The target is the S1-like domain of chloroplastic translation initiation factor IF-1 from barley (Hordeum vulgare): REKKNPREAKVTFEGLVTEALPNGMFRVRLENDTIILGYISGKIRSSSIRILMGDRVKIEVSRYDSSKGRIIYRLP

The starting design is a helical minibinder of 83 residues: QQQQEEEEEKMVKNYEKMVNDYAEENADEPDEDEFEDVEFILMVDLQEFARKKSRKKIKKLIKLLKKIRKILLKLAAKKKAQQ

A model of the two together, with the target as the first chain:
Amino acid sequence: REKKNPREAKVTFEGLVTEALPNGMFRVRLENDTIILGYISGKIRSSSIRILMGDRVKIEVSRYDSSKGRIIYRLP
Amino acid sequence: QQQQEEEEEKMVKNYEKMVNDYAEENADEPDEDEFEDVEFILMVDLQEFARKKSRKKIKKLIKLLKKIRKILLKLAAKKKAQQ
Repeated sequence: REKKNPREAKVTFEGLVTEALPNGMFRVRLENDTIILGYISGKIRSSSIRILMGDRVKIEVSRYDSSKGRIIYRLP
Repeated sequence: QQQQEEEEEKMVKNYEKMVNDYAEENADEPDEDEFEDVEFILMVDLQEFARKKSRKKIKKLIKLLKKIRKILLKLAAKKKAQQ
């Protein structure tokens, strides 16, 4: 029953991009009004998807720093 | 303040642990997304320490960044060889 893989599912949230910042960073407000700093995942960057202010995104909160997250895709 | 310096030293130790744990856990299964997270966190903190002019912590963060980039280069080479 016990898995040795420490890569359990990361916690993801939906959020709104409130500001585009330099160097591909974004300010994202989560549904609980917490604001975190997000960056675009390599998968999104390679998919030619652009993230803009006002977009709704799904973001993985980092297990190393809960004030930072990785934007994994744009919501319709 | 001394408490703030202790918190910053703890953060750097946590980054060192993250890099070493990743290298041990992912030697056979590369995970680029985890390295992106660690590299992003270090880059943001490097910019913040540069503004505070904390040269000792900048040196430690630069050393950690070089270690991460070396691991990423190994992972990229492994992926290319597997194609």

The site spans several strands and adjoining loops of the target, where M25, L37, Y39 and Y64 offer nonpolar surface among the basic R63, K68 and R70. Binder helix 2 lies across it, presenting acidic D33, E34, E36 and D37 followed by hydrophobic V38, F40, I41 and V44, while helix 1 contributes M18. All structures are computed, and each reported effect rests on a model's assessment of the interface rather than on measurement. Each variant is compared with its parent, the best design so far.

The first variant is E32N+E34S+F40N+I71K. Binder E34 pairs with target R63 and touches Y64, and binder F40 covers target M25, L37, G38, Y39 and K68; the other two positions make no lasting contact. The combination is predicted to be damaging and is discarded. No reliable arrangement of the complex emerges, so the loss cannot be traced to any one contact or mutation.

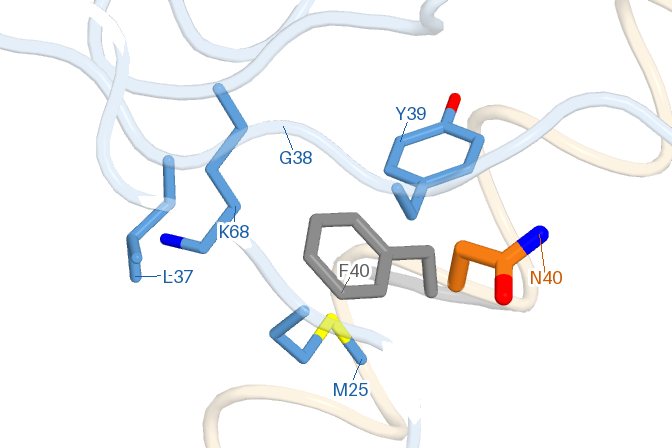
F40N beside target M25, L37, Y39 and K68, with the old side chain gray, the new one orange and target residues blue. Here and below, any dashes link polar atoms that lie close in one sampled model; the discussion ignores those that don't recur across predictions.

D37F replaces a helix 2 aspartate that hydrogen-bonds to target Y39 and forms a salt bridge with R70. The mutation is predicted to strengthen binding, and the variant becomes the parent. The phenylalanine keeps the backbone hydrogen bond to target Y39 and rests against Y39, E60, S62, G69 and R70. The binder shifts: its D21 and Y22 reach target Y64, its V38 leaves that ring, and its D33 parts from target R70. Even charged side chains have nonpolar stems, and covering these with a ring may be worth more than exposed salt bridges.

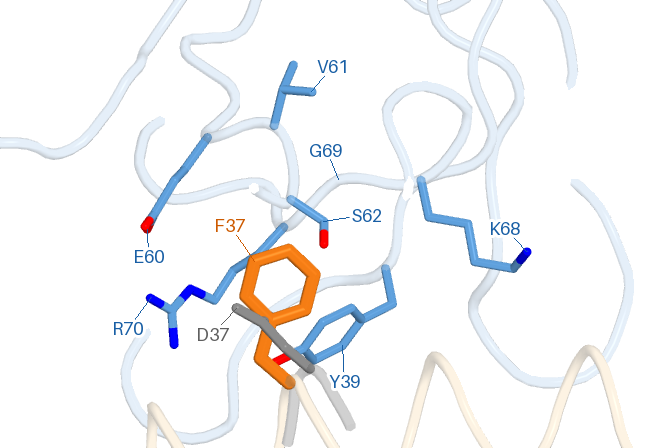
D37F among target Y39, E60, S62, G69 and R70.

I68L alters a helix 3 residue with no persistent target contact. It outperforms the parent in silico and is carried forward. The leucine also stays off the target, but binder Y15 now touches and hydrogen-bonds to target D65, while binder Y22 leaves target Y64. An adjustment in packing between the helices could be responsible.

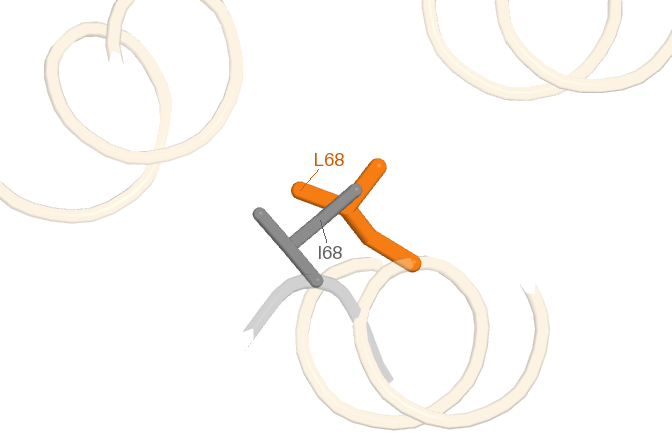
I68L, with no target residue near enough to draw.

In E16Y+N20D+E34D+R51K, only binder E34 starts at the interface, where it now bridges to target K10 and R70 near the like-charged E60. Predicted binding is essentially unchanged, and the parent stays. The shorter aspartate pairs with target R7 and R70, and binder E29 and D31 gain salt bridges to target K3 and R7, respectively. Such ion pairs may add little because water already solvates the charges well.

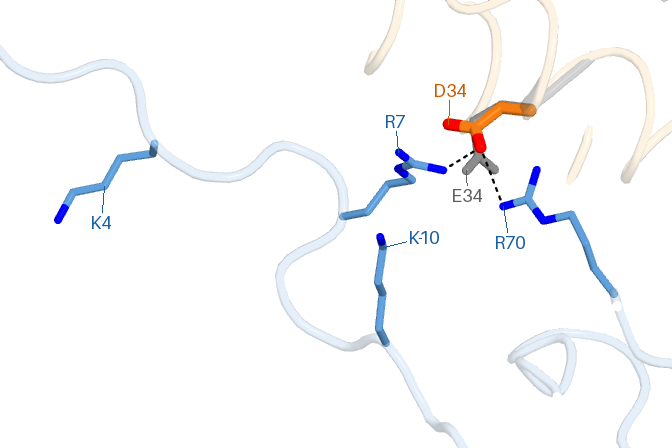
E34D with target K4, R7, K10 and R70.

M11K+V12I+E29N+Q47M changes two positions in helix 1, one in a loop and one in helix 2, none in regular contact with the target. The set is predicted to be advantageous, and all four mutations enter the parent. The only new encounter puts binder K11 near target K68, which should if anything be repulsive. The contacts do not explain the gain.

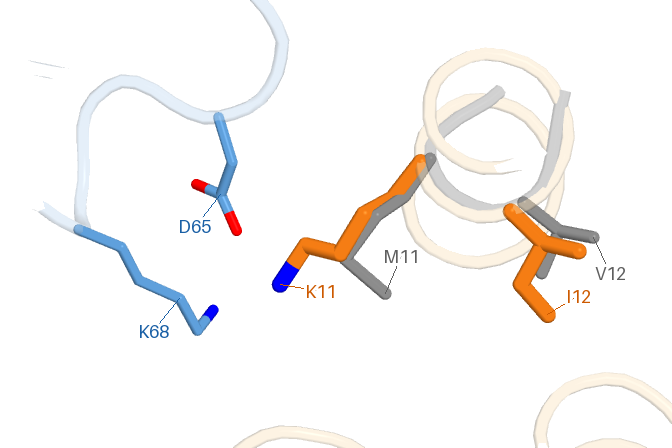
M11K+V12I near target D65 and K68.

F40N, now alone, removes the ring covering target M25, L37, G38, Y39 and K68. It is predicted to be tolerated, though it is not adopted. Asparagine touches only target Y39, binder V44 loses target L37, and binder D33 gains target K43. The ring's broad contact seems dispensable, suggesting that the first variant suffered from its other mutations or its different parent.

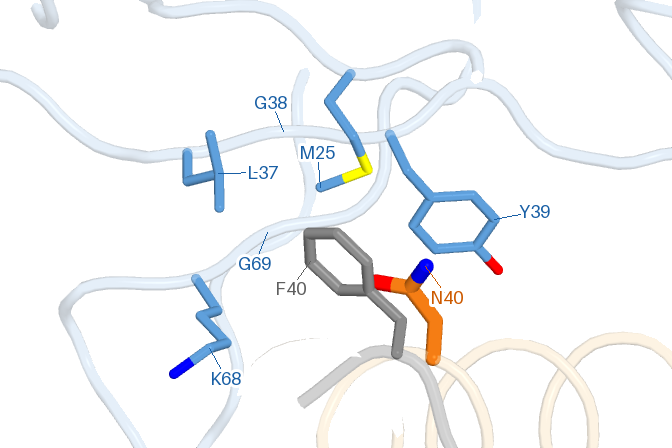
F40N against target M25, L37, G38, Y39 and K68.

I41W enlarges a helix 2 residue that leans on target K68. Predicted binding is sharply reduced, and isoleucine is retained. The tryptophan spreads over target M25, L37, G38, Y39 and K68, the binder moves, and its Y15 loses hydrogen bonds to target D65 and K68. The indole probably claims the patch used by binder F40 at the cost of displacing helix 1.

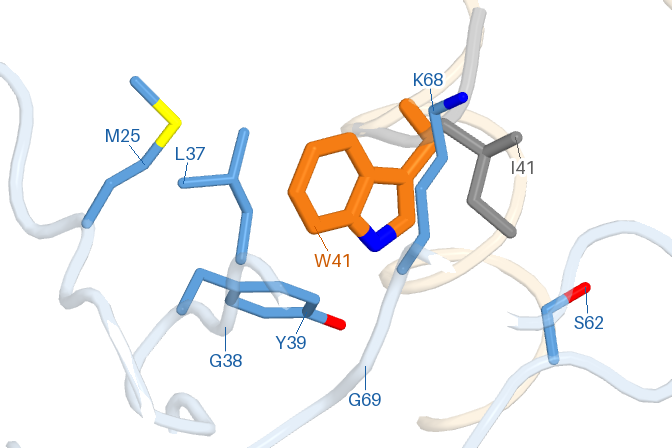
I41W with target M25, L37, Y39 and K68.

M18V shortens the helix 1 methionine lying against target Y64. This variant underperforms by a wide margin in silico and is dropped. Valine still touches target Y64, and binder D33 gains salt bridges to target K10 and R70, but binder Y15 separates from target D65. Valine branches next to the backbone and suits helices less well, so it may disturb how helix 1 sits.

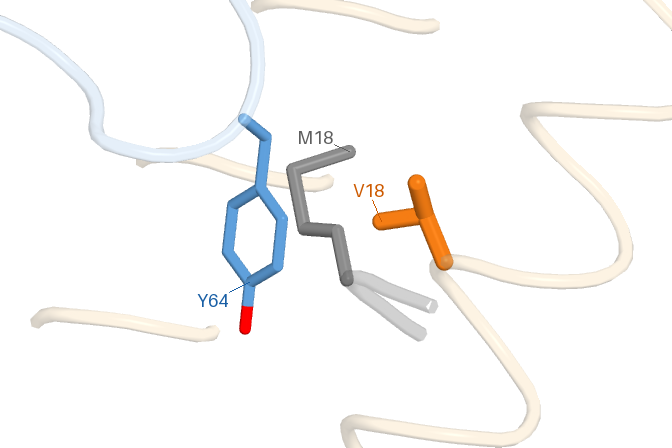
M18V beside target Y64.

K11Q+M18L+E36V+F40L involves the lysine near target K68, the methionine on target Y64 and the ring over target L37 and its neighbors. It also replaces binder E36, which touches target Y39, hydrogen-bonds to the G42 backbone and pairs with R45. Together the mutations are predicted to weaken binding greatly, and none is kept. The binder cannot be placed with confidence, leaving their separate effects unresolved.

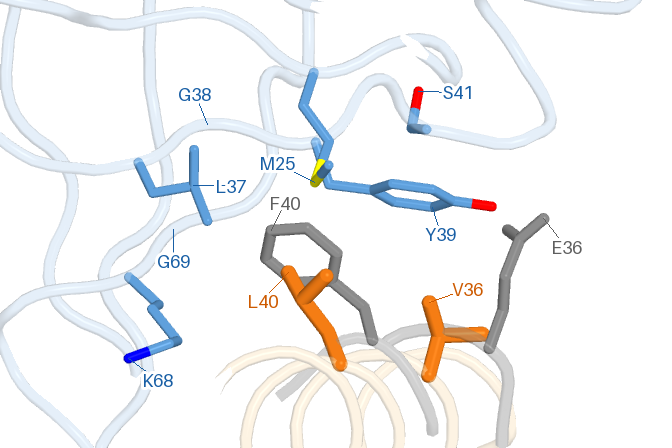
F40L+E36V with target M25, L37, Y39, S41 and K68.

F40Y adds a hydroxyl to the ring on the target patch around M25, L37 and Y39. Predicted binding is about the same, so phenylalanine stays. Tyrosine preserves most of the packing and hydrogen-bonds to the backbone of target L37. That bond may merely repay the cost of taking the hydroxyl out of water.

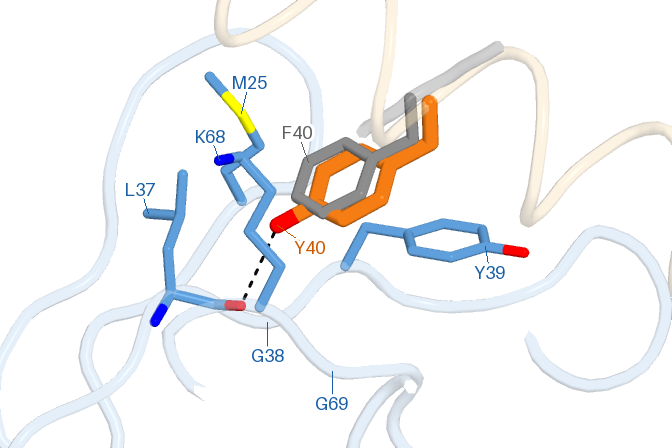
F40Y over target M25, L37, Y39 and K68.

M18F puts an aromatic ring in place of the methionine touching target Y64. The mutation is predicted to be severely damaging and is rejected. There is no dependable model of the contacts, but a rigid ring plausibly fails to fit where a slender, flexible chain does.

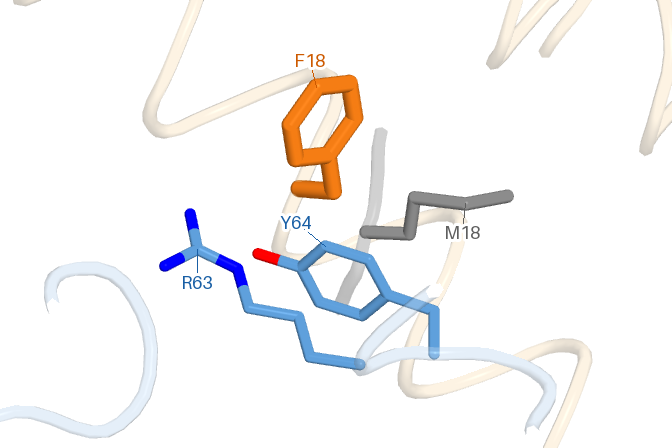
M18F near target R63 and Y64.

F37Y modifies the ring seated among target Y39, E60, S62, G69 and R70. It performs on a par with the parent in silico and is not carried forward. Tyrosine retains the backbone bond to target Y39 and most of the packing, adding hydrogen bonds to the backbones of target E60 and S62. The ring common to both residues appears to be what matters.

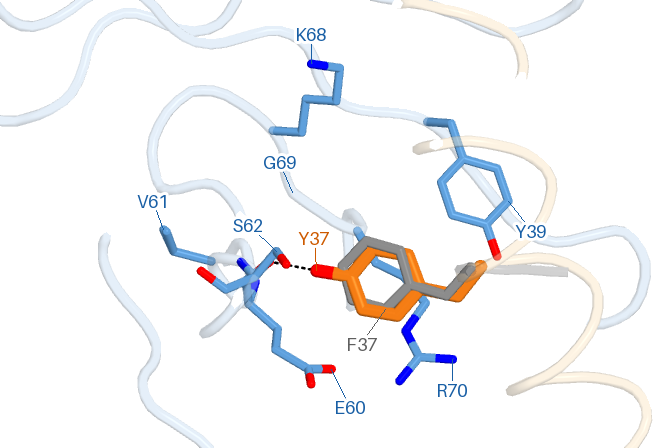
F37Y among target Y39, E60, S62 and R70.

N14I+F37D+F40E+I41E replaces an asparagine that grazes target Y64, both phenylalanines touching target Y39, and the isoleucine on target K68. Predicted binding is greatly reduced, and the parent stands. The binder docks differently, with its I14 on target Y64 and its new carboxylates paired with target R7, K10 and R70, though also near the target's acidic E60 and D65. Salt bridges apparently cannot replace this hydrophobic face as a whole.

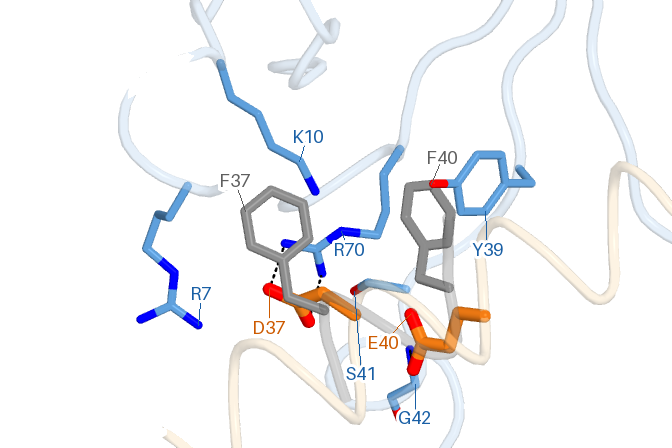
F37D+F40E with target R7, K10, S41, G42 and R70, the old binder superimposed on the new pose.

E36V alone removes the glutamate that touches target Y39 and bonds to the G42 backbone and R45. It is predicted to weaken binding, so glutamate remains. Valine keeps only the contact with target Y39, and binder Y15 loses its hydrogen bond to target K68. The carboxylate likely secures this end of helix 2, and its loss may account for part of the earlier decline with K11Q+M18L+E36V+F40L.

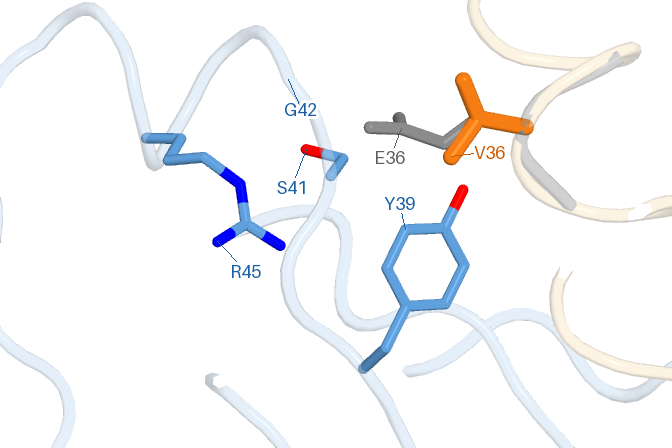
E36V beside target Y39, S41, G42 and R45.

Y15E+M18I+F40D+D45R alters both contacting helices. Binder Y15 hydrogen-bonds to target D65 and K68, binder M18 and F40 cover target Y64 and the L37 patch, and binder D45 pairs with target K68 near D65. The variant underperforms markedly in silico and is set aside. No trustworthy complex results. A carboxylate near target D65 and an arginine near target K68 could both be repelled, but neither is tested alone.

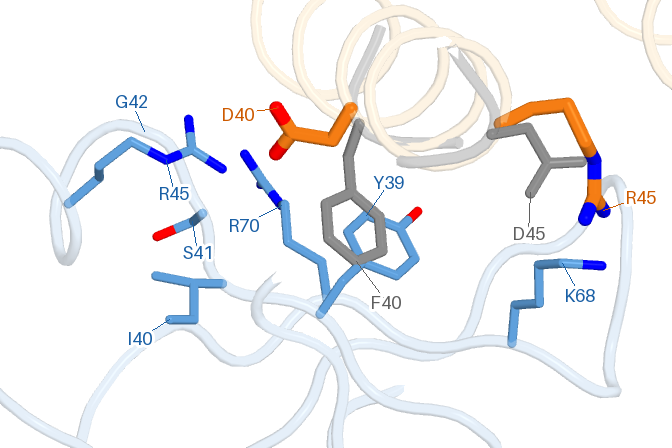
F40D+D45R with target Y39, R45, K68 and R70, the old binder superimposed on the new pose.

K11R+D21Q+I41H+V44D changes three residues around target K68, of which binder V44 also touches target L37, along with the aspartate that hydrogen-bonds to target Y64. It is predicted to be highly damaging and goes no further. The binder's placement becomes uncertain. Polar groups at binder positions 41 and 44 may spoil the packing around target K68, although the other mutations could contribute.

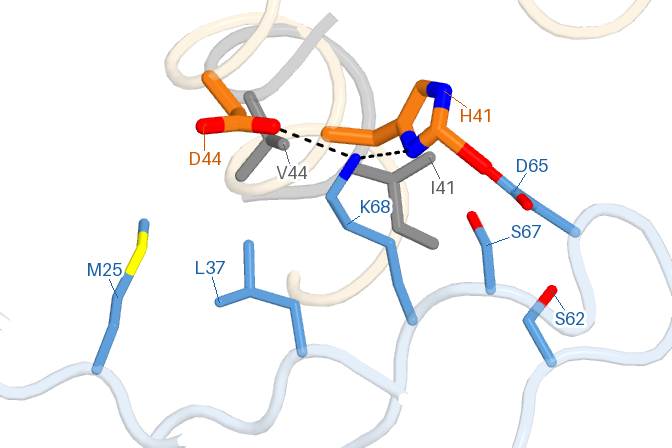
I41H+V44D near target M25, L37, D65 and K68.

L72F enlarges a helix 3 residue that lies away from the interface. Predicted binding is improved, and this variant becomes the parent. The phenylalanine makes no sustained target contact either, so the interface offers no explanation; firmer packing within the binder is one possibility.

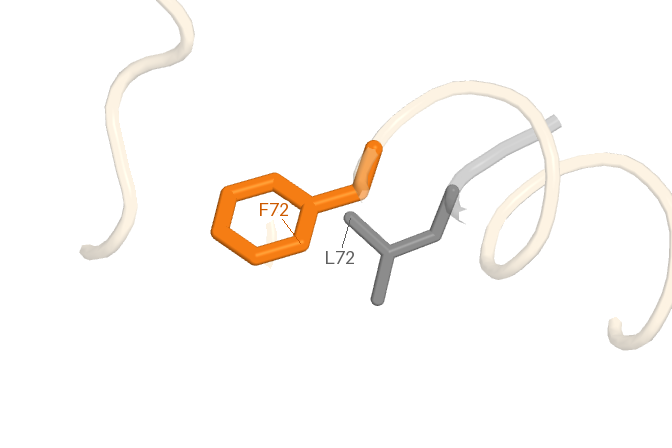
L72F, with no target residue close enough to show.

F40T places a small polar residue where the ring spans target M25, L37, G38, Y39 and K68. The change is predicted to be tolerated, with no gain to carry forward. Threonine touches only target Y39, while binder E25 picks up target E8. As with asparagine, the result suggests that this position needs little bulk.

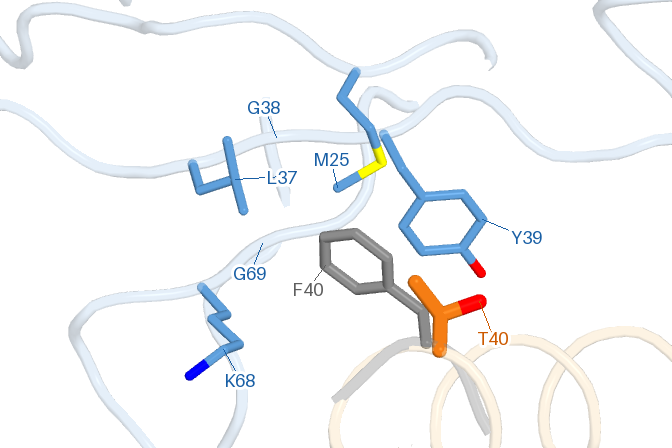
F40T against target M25, L37, Y39 and K68.

M18G removes the side chain resting on target Y64. Predicted binding is roughly unchanged, and methionine is kept. Glycine scarcely reaches target Y64, but binder Y15 and I41 now meet that ring, and binder K11 pairs with target D65. Neighbors can apparently compensate for a gap here more easily than they accommodate valine or phenylalanine.

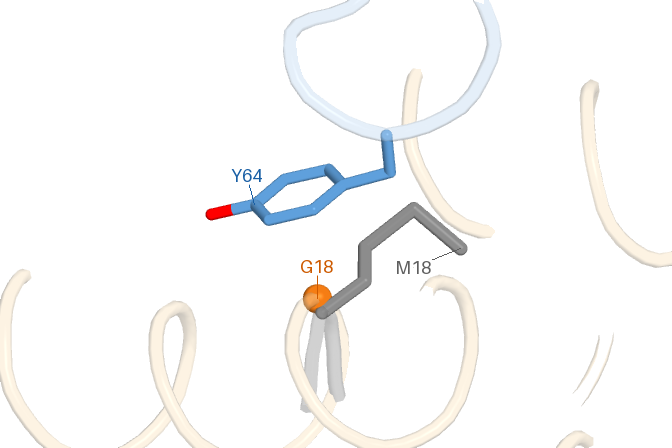
M18G beside target Y64.

The best design overall carries M11K+V12I+E29N+D37F+Q47M+I68L+L72F: QQQQEEEEEKKIKNYEKMVNDYAEENADNPDEDEFEFVEFILMVDLMEFARKKSRKKIKKLIKLLKKLRKIFLKLAAKKKAQQ

It far outperforms the starting design in silico, and its interface is predicted with moderate confidence.

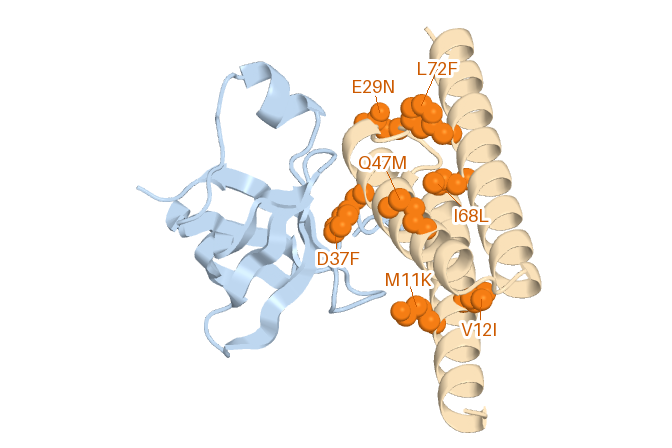
The final complex, with the target pale blue, the binder pale orange and side chains that differ from the start as orange spheres.

Against this target, the predictions favor an aromatic ring, phenylalanine or tyrosine, at binder position 37 to lie against target Y39 and R70, and a glutamate at binder position 36 to reach the backbone of target G42. They favor isoleucine over bulky tryptophan at binder position 41, beside target K68. Binder position 40 accepts phenylalanine, tyrosine, asparagine or threonine despite their very different footprints. Binder position 18, facing target Y64, accepts methionine or glycine but disfavors valine and phenylalanine.

The favored model also has binder Y15 and D21 hydrogen-bonding to target D65 and Y64, respectively, and binder V44 and D45 meeting target K68, though none of these is varied alone. Away from the site, leucine at 68 and phenylalanine at 72 in binder helix 3 are predicted to help, presumably indirectly. The predictions argue against making the hydrophobic face of helix 2 broadly acidic, even though the target surrounds it with positive charge.